Scientist: The target is the ascorbate-specific PTS system EIIA component from Facklamia hominis.

Target sequence: MSSFPIKIRFEDSSTNWQTAIRTASQSLLDENLITENYVDKMIQNVKDLGEYILLAPKIAMPHARPEDGSNTTAISFLKLKQAVPFDSGRLVSLFIVLATKNSEDHLELLAKVAQLIDSSEKIDQLIASKTPKDFLSLCQLFLQEEE

Starting minibinder sequence: MRPVWEAVRIVRRGDGIKVERVPPDEARALAERAREAARRDPDYEVIWEFGEFGIAFMKRRDDEDDNSFLILFFIPVWEDEEEEQ

Backbone model:
Amino acid sequence: MSSFPIKIRFEDSSTNWQTAIRTASQSLLDENLITENYVDKMIQNVKDLGEYILLAPKIAMPHARPEDGSNTTAISFLKLKQAVPFDSGRLVSLFIVLATKNSEDHLELLAKVAQLIDSSEKIDQLIASKTPKDFLSLCQLFLQEEE
Amino acid sequence: MRPVWEAVRIVRRGDGIKVERVPPDEARALAERAREAARRDPDYEVIWEFGEFGIAFMKRRDDEDDNSFLILFFIPVWEDEEEEQ
């Protein structure tokens, strides 16, 4: 069982997807786990490379390179009550910001994300959760189902 | 100014999950086979996909909560970057 920081934040809405990424990153910024440059790079990567961070309906997974400003390996969630659109019109309610120190941890985080979103029912439950405590309980439940 | 696109394959088999990097062309071939399987066989379902950047699909089993899945992520990586001294 891996032990790295997990941050969870709930908001009613976001002005736009760029703001949502910044909001999703705020807990990591506040603890100096990532830099402002890291956040700027996550946003710029979407502008430069397209919406590659859209993993599933309603879910996005922003990340950048460790050298862009990540001092740690961590996951930060932002759940929005009202979804925000990307330029394509796709709506996102859950942002999963990944911060990684190295490629091995990157693969570990990807495996954990996959376990959270490998069914429509899991996605629906995460989106429907009403508090960060309930959200975390679902994450713990889903990550133990790997067995 | 292009990154190297990396494909990551995530598979549940039995009681474990396996994660590995795979060549992107191999990942695209797997995705196409999964799409074809889902068209022909109701036990296969594409859970989600997003253009050239990712796909998740599942094979249903008669055993209610023991579904198999395959997820493919295509993620940008700049290989030469080990920042920190």

Colleague: All structures and binding effects discussed here are computed predictions rather than measurements.

Scientist: The binder's E83 sits in a loop, with no lasting target contact. Does E83->K confer improved predicted recognition of the target?

Colleague: No; predicted recognition is essentially unaffected. K83 finds no steady partner either, which probably explains why reversing the charge matters so little. The starting design remains our baseline, the best so far.

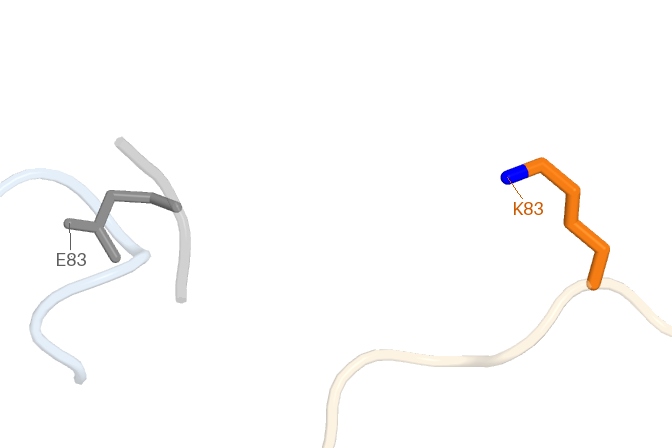
E83->K, with the old binder overlaid on the new pose and no target residue near enough to draw; close-ups show old side chains gray, new ones orange and target residues blue. Each close-up shows one of several predicted models, with close polar atoms joined by dashes; some don't hold up in repeat predictions, and the text doesn't count them.

Scientist: Binder V19, on strand 2, touches target L107 and A111, while loop residue E82 has no steady contact. I'm curious whether V19->F with E82->R is predicted to leave the target bound more firmly than the baseline does.

Colleague: No, far less firmly in the prediction, which yields no reliable complex. Phenylalanine may be too bulky against that target helix, but the two substitutions can't be separated.

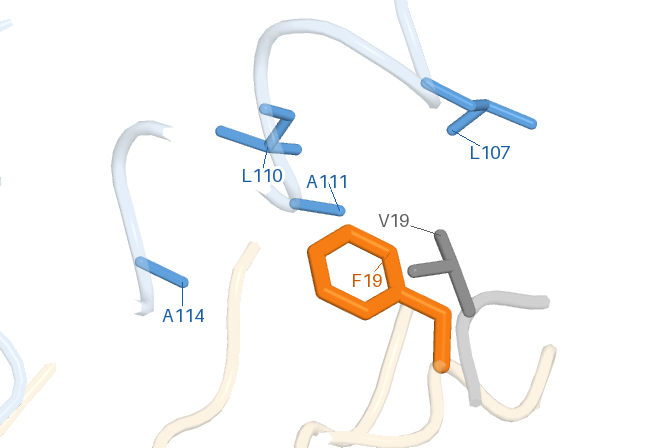
V19->F beside target L107, L110, A111 and A114.

Scientist: Binder D15 is in a loop with no steady contact, and F50, on strand 3, meets target L54 and R90. Would the D15->R, F50->M variant be predicted to bind weaker than the baseline, or stronger?

Colleague: Stronger, the prediction says, and it becomes the baseline. R15 reaches target E147, while M50 keeps L54 and R90 and adds L55, A56 and P57. Flexible methionine may follow that target loop better than a rigid ring, though either substitution could supply the gain.

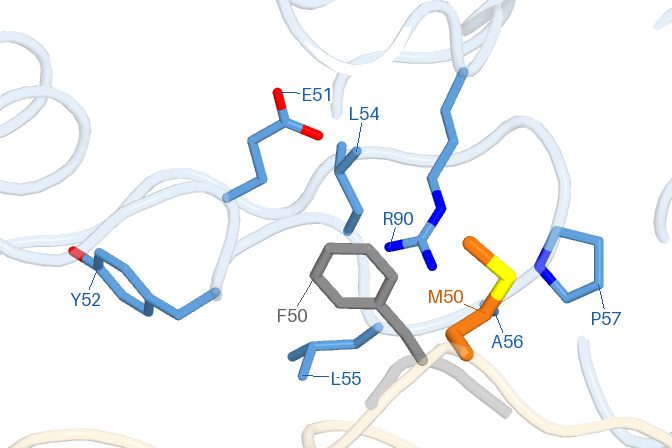
F50->M with target L54, L55, A56, P57 and R90.

Scientist: On binder strand 5, F73 rests against target L55, M61 and L110. Does F73->W improve modelled recognition?

Colleague: Yes, predicted recognition improves, so W73 joins the baseline. It keeps those partners, reaches A114 and I117, and hydrogen-bonds to the target's L55 backbone, although binder W48 stops packing against I117. The larger ring plausibly fills this hydrophobic site better, and it offers an NH donor that phenylalanine lacks.

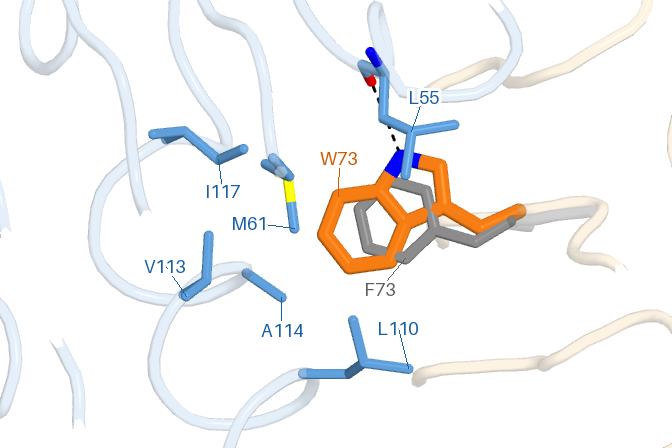
F73->W among target L55, M61, L110, A114 and I117.

Scientist: Binder M50 lies along target L54 through P57 and touches R90. I'd appreciate your insight on whether M50->L is expected to hold the target more firmly.

Colleague: No, the modelled hold is much less firm. L50 keeps L55, A56 and P57 but loses L54 and R90, which both methionine and phenylalanine reach. Being hydrophobic seems insufficient here, and the shorter, branched leucine may simply fall short.

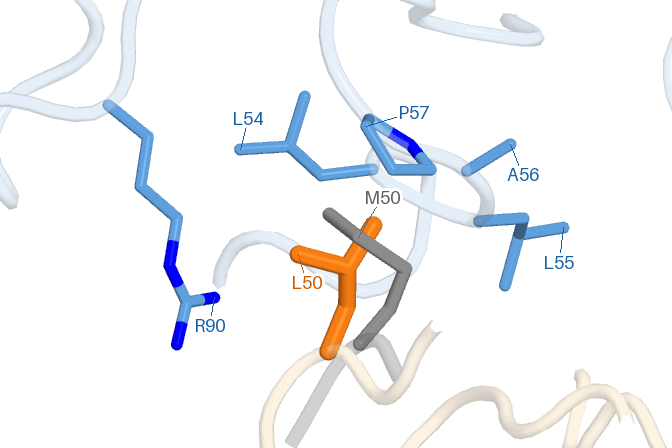
M50->L beside target L54, L55, A56, P57 and R90.

Scientist: Binder R12, on strand 1, forms a salt bridge with target D118 but sits near the like-charged K122. Would the R12->F variant be expected to bind weaker or stronger?

Colleague: Weaker, most likely, going by the prediction. F12 lies against target A114 and D118, and the salt bridge is gone. A bulky nonpolar ring may be a poor neighbor for that carboxylate, which prefers water or polar partners.

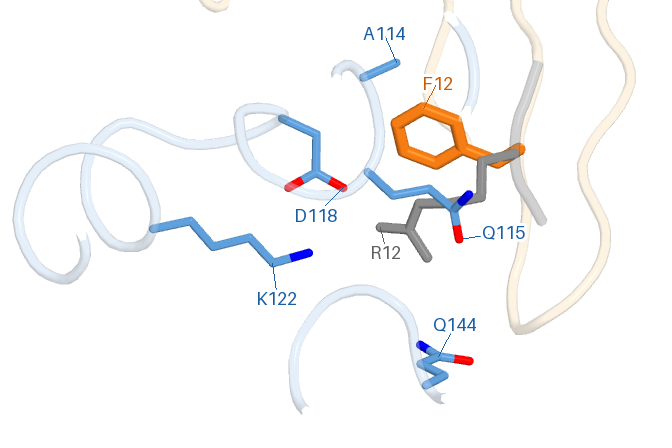
R12->F near target A114, Q115, D118 and K122.

Scientist: On binder strand 2, I17 touches target A111 and Q115, and V19 touches L107 and A111. Does I17->E with V19->L improve computed recognition?

Colleague: No, predicted recognition worsens sharply. E17 only grazes its partners. L19 keeps its own, but binder V8 and I10 both lose target L110. A charge beside this nonpolar patch could be costly, or the larger leucine could shift the sheet away from the helix.

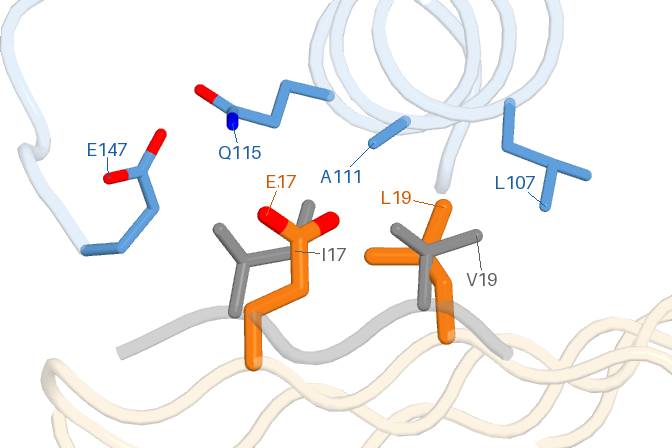
I17->E and V19->L with target L107, A111 and Q115.

Scientist: Back to binder R12, paired with target D118 and close to K122. I wonder whether R12->G is predicted to leave the target bound more firmly.

Colleague: No, about as firmly by prediction, so the baseline keeps R12. G12 makes no steady contact, while binder I10 gains target A111 and F69 gains A114. The salt bridge appears dispensable, perhaps because repulsion from K122 offsets it. That suggests phenylalanine's problem is its ring rather than the missing charge.

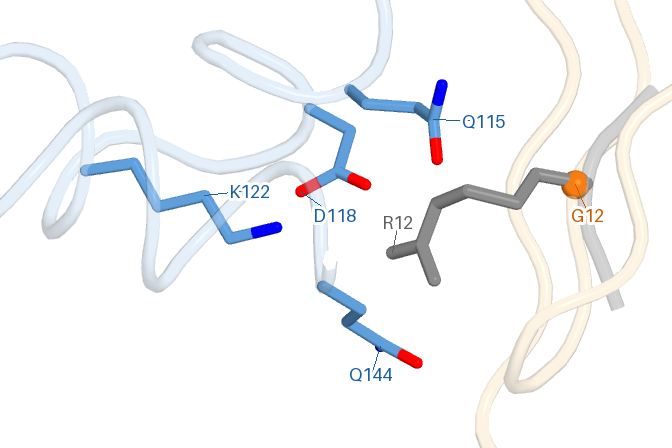
R12->G near target Q115, D118 and K122.

Scientist: Binder P76, on strand 5, sits against target L49 and Y52. Would the P76->V variant be predicted to bind weaker or stronger?

Colleague: Much weaker as modelled, and no dependable binding arrangement emerges. Proline restricts the backbone and often packs well against tyrosine, so valine might lose both local shape and fit, but there are no trustworthy contacts to check that against.

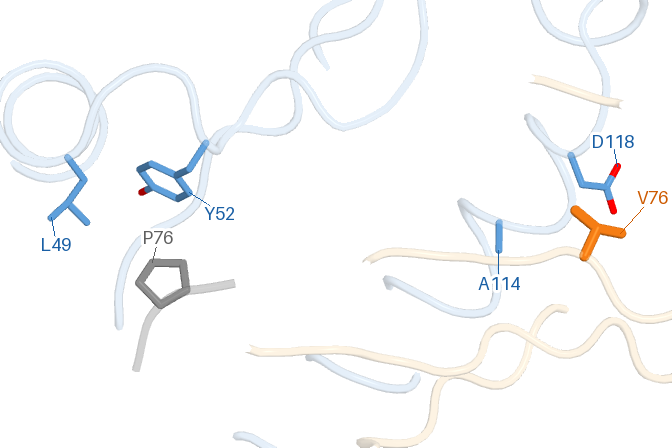
P76->V overlaid on the earlier design's pose, with target L49 and Y52 among the residues drawn.

Scientist: Binder I10, on strand 1, touches target L110 and A114, and M50 spans L54 through P57 plus R90. Does I10->A with M50->F improve modelled recognition?

Colleague: No, predicted recognition is far worse, with no convincing placement of the binder. The starting design accommodates F50, so I suspect alanine leaves a gap against the target helix. This pair doesn't isolate that effect, though.

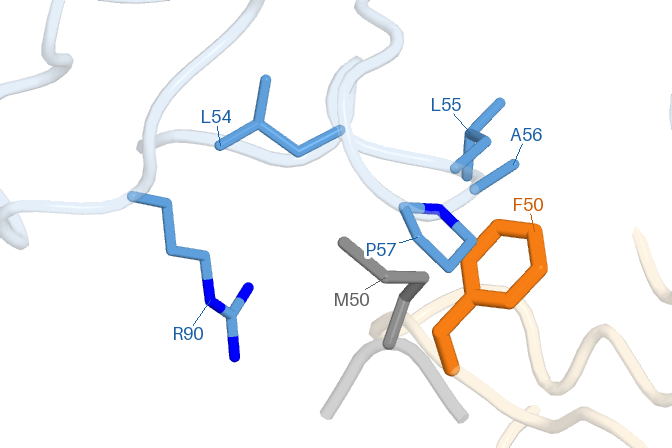
M50->F overlaid on the earlier design's pose, beside target L54 through P57 and R90.

Scientist: Again, binder I17 meets target A111 and Q115, and V19 meets L107 and A111. I'm curious whether I17->M with V19->I gives a firmer predicted hold.

Colleague: No, the computed hold is less firm. Both keep their partners and I19 adds target L110, but binder V8 and I10 lose it. Every design that enlarges position 19 does worse, which hints at crowding, although each carries a second substitution.

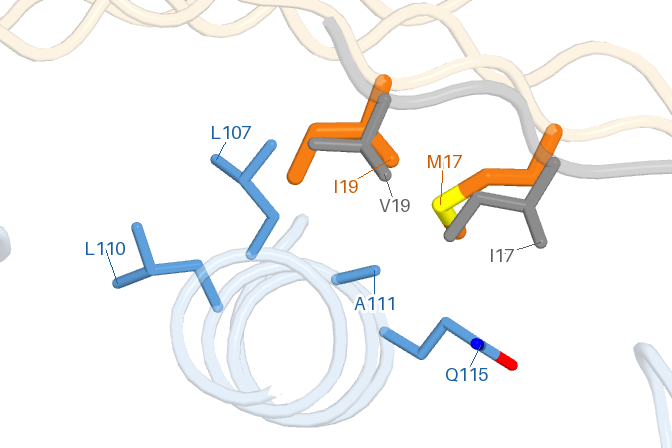
V19->I and I17->M with target L107, L110, A111 and Q115.

Scientist: Binder F53, on strand 4, touches target E51 and Y52. W73 hydrogen-bonds to the L55 backbone and contacts L55, M61, L110, A114 and I117. Would the F53->N, W73->F variant be expected to bind weaker or stronger?

Colleague: Far weaker, according to the prediction. N53 merely brushes Y52, and F73 keeps only L55 and L110, with no hydrogen bond. Binder I17 also loses target A111, and M50 loses P57. Reduced aromatic packing at both sites could contribute.

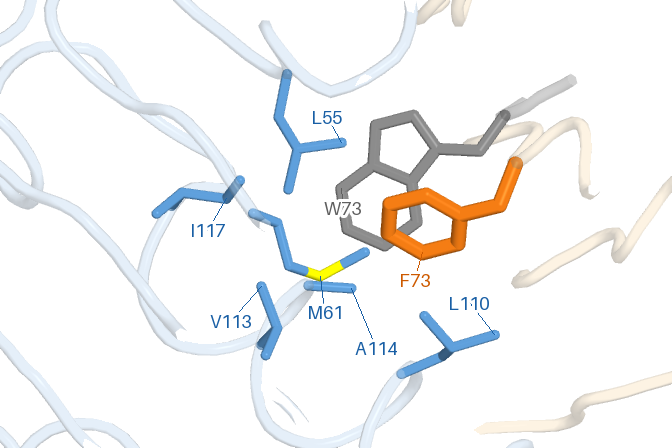
W73->F among target L55, M61, L110, A114 and I117.

Scientist: Binder P3, on strand 1, touches target L49. Does P3->V improve computed recognition?

Colleague: Yes, predicted recognition improves, and this becomes the baseline. V3 still touches L49, and binder M1 now reaches target R65. Valine suits strands better than proline and restores a backbone NH, so it may settle the start of the chain.

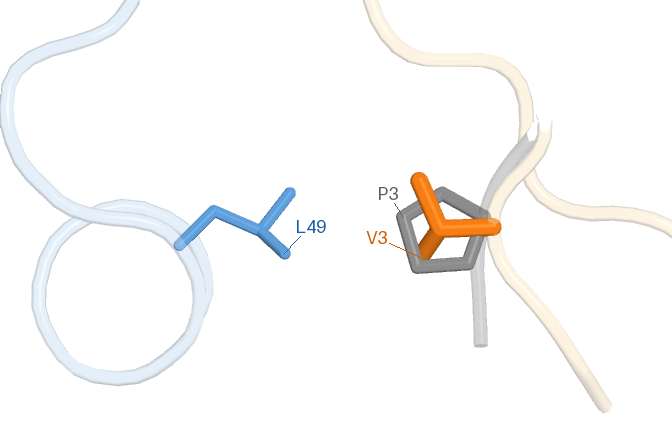
P3->V beside target L49.

Scientist: Binder I75, on strand 5, only skims target H63 and H106. I'd like to know whether I75->N is expected to leave the target bound more firmly.

Colleague: No, it's predicted to be held less firmly. N75 skims Y52 and H63, and binder I71 loses target D118. Such light contacts explain little; asparagine may simply support the strand less well than isoleucine.

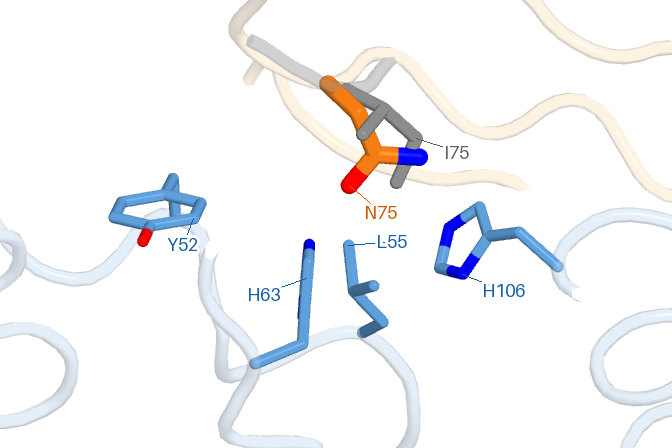
I75->N near target Y52, L55, H63 and H106.

Scientist: Binder A56, on strand 4, has no steady contact, and F69, on strand 5, rests on target D118. Would the A56->F, F69->W variant be predicted to bind weaker or stronger?

Colleague: Most likely weaker, as computed. Both new rings touch D118, and W69 hydrogen-bonds to it. However, binder W48 loses its hydrogen bond to the target's I117 backbone, I71 loses D118, and I17 loses A111. The combined bulk may displace neighboring contacts.

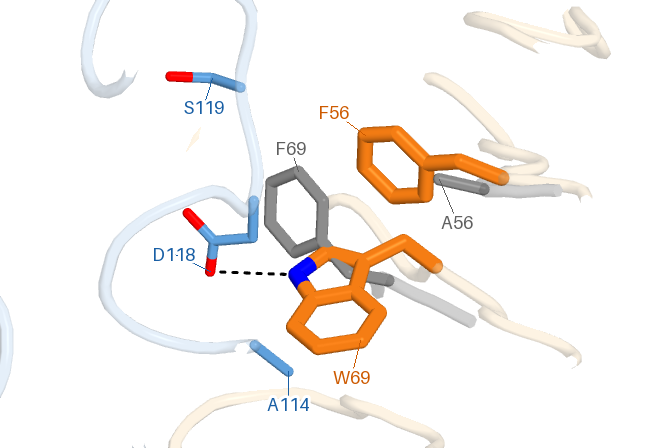
F69->W and A56->F with target A114, D118 and S119.

Scientist: Binder M58, on strand 4, has no steady target partner, while F69 touches D118. Does M58->K with F69->W improve modelled recognition?

Colleague: No, predicted recognition worsens. K58 finds no partner. W69 touches target A114, Q115 and D118 and hydrogen-bonds to D118, which gains binder I47 but loses I71 and the R12 salt bridge. Target A111 trades binder I17 for I10. Contacts seem to be reshuffled, and neither substitution can be singled out from this design.

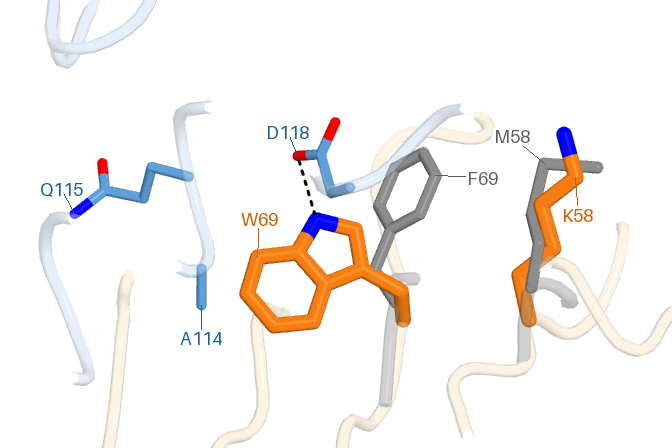
F69->W and M58->K with target A114, Q115 and D118.

Scientist: I'm curious whether M58->K alone, at that binder position without steady target contact, gives a firmer predicted hold than the baseline.

Colleague: No, the expected hold is less firm. K58 still has no partner, and binder R12 switches its salt bridge from target D118 to E146, away from K122. That hardly explains the loss, since glycine is tolerated at 12. Methionine may help the binder's own packing. Either way, the previous design's decline needn't come from W69.

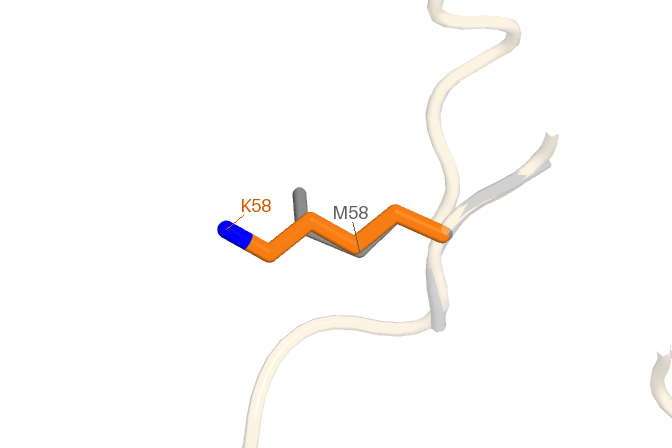
M58->K, with no target residue near enough to draw.

Scientist: Binder W73 has its hydrogen bond to the target's L55 backbone and touches L55, M61, L110, A114 and I117. Would W73->F by itself be expected to bind weaker or stronger?

Colleague: Weaker, the prediction suggests. F73 loses the hydrogen bond, A114 and I117. Binder W48 regains target I117 and W78 gains Y52, apparently without compensating. This mirrors the earlier gain from tryptophan, and the larger drop when F53->N accompanies it suggests F53 matters too.

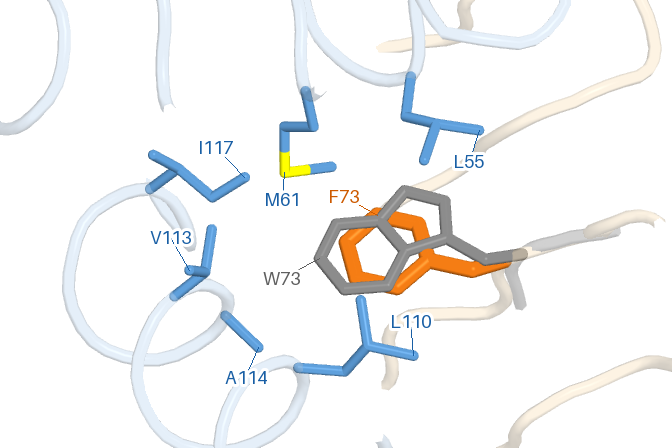
W73->F beside target L55, M61, L110, A114 and I117.

Scientist: Binder R12 pairs with target D118 near K122, and M50 covers L54 through P57 and R90. Does R12->W with M50->R improve computed recognition?

Colleague: No, predicted recognition falls steeply, and no credible complex forms. R50 would put a positive charge against a nonpolar loop near target R90, and W12 brings a ring where phenylalanine is already unfavorable. Either or both could be responsible.

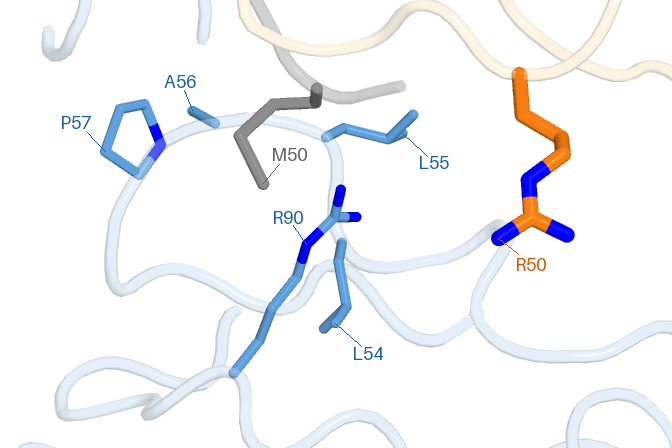
M50->R overlaid on the earlier design's pose, beside target L54 through P57 and R90.

Scientist: Which design is best overall?

Colleague: The one carrying P3->V, D15->R, F50->M and F73->W. It's predicted to bind far better than the starting design, with a confidently modelled interface.

Final sequence: MRVVWEAVRIVRRGRGIKVERVPPDEARALAERAREAARRDPDYEVIWEMGEFGIAFMKRRDDEDDNSFLILWFIPVWEDEEEEQ

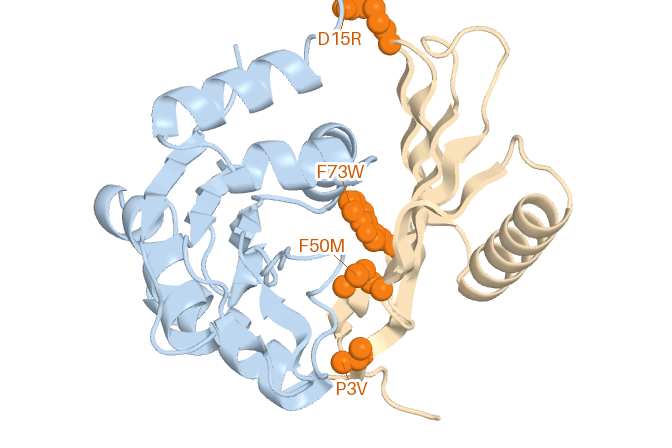
The final complex, with the target pale blue, the binder pale orange and side chains that differ from the start as orange spheres.

Scientist: So what does this target want from a binder?

Colleague: The predictions favor a largely hydrophobic sheet covering the target's L54 to P57 loop and its L107 to D118 helical face. Tryptophan at binder position 73 is the best-supported choice, bridging both surfaces and hydrogen-bonding to the L55 backbone. Position 50 favors a long, uncharged side chain such as methionine, and nearby W48 hydrogen-bonds to the target's I117 backbone.

Against the helix, the favored designs keep aliphatic V8, I10, I17 and V19, although the evidence for the last three comes from paired substitutions and V8 is never varied. Around target L49 and Y52, they use valine at binder position 3, proline at 76 and an aromatic ring at 53.

The predictions disfavor leucine at 50, valine at 76, asparagine at 75, lysine at 58 and phenylalanine at 12. More tentatively, they argue against charge at 17 or 50, extra bulk at 19 and a small residue at 10. They favor preserving the close nonpolar fit over adding polar contacts to target D118, which bring no clear benefit in these designs.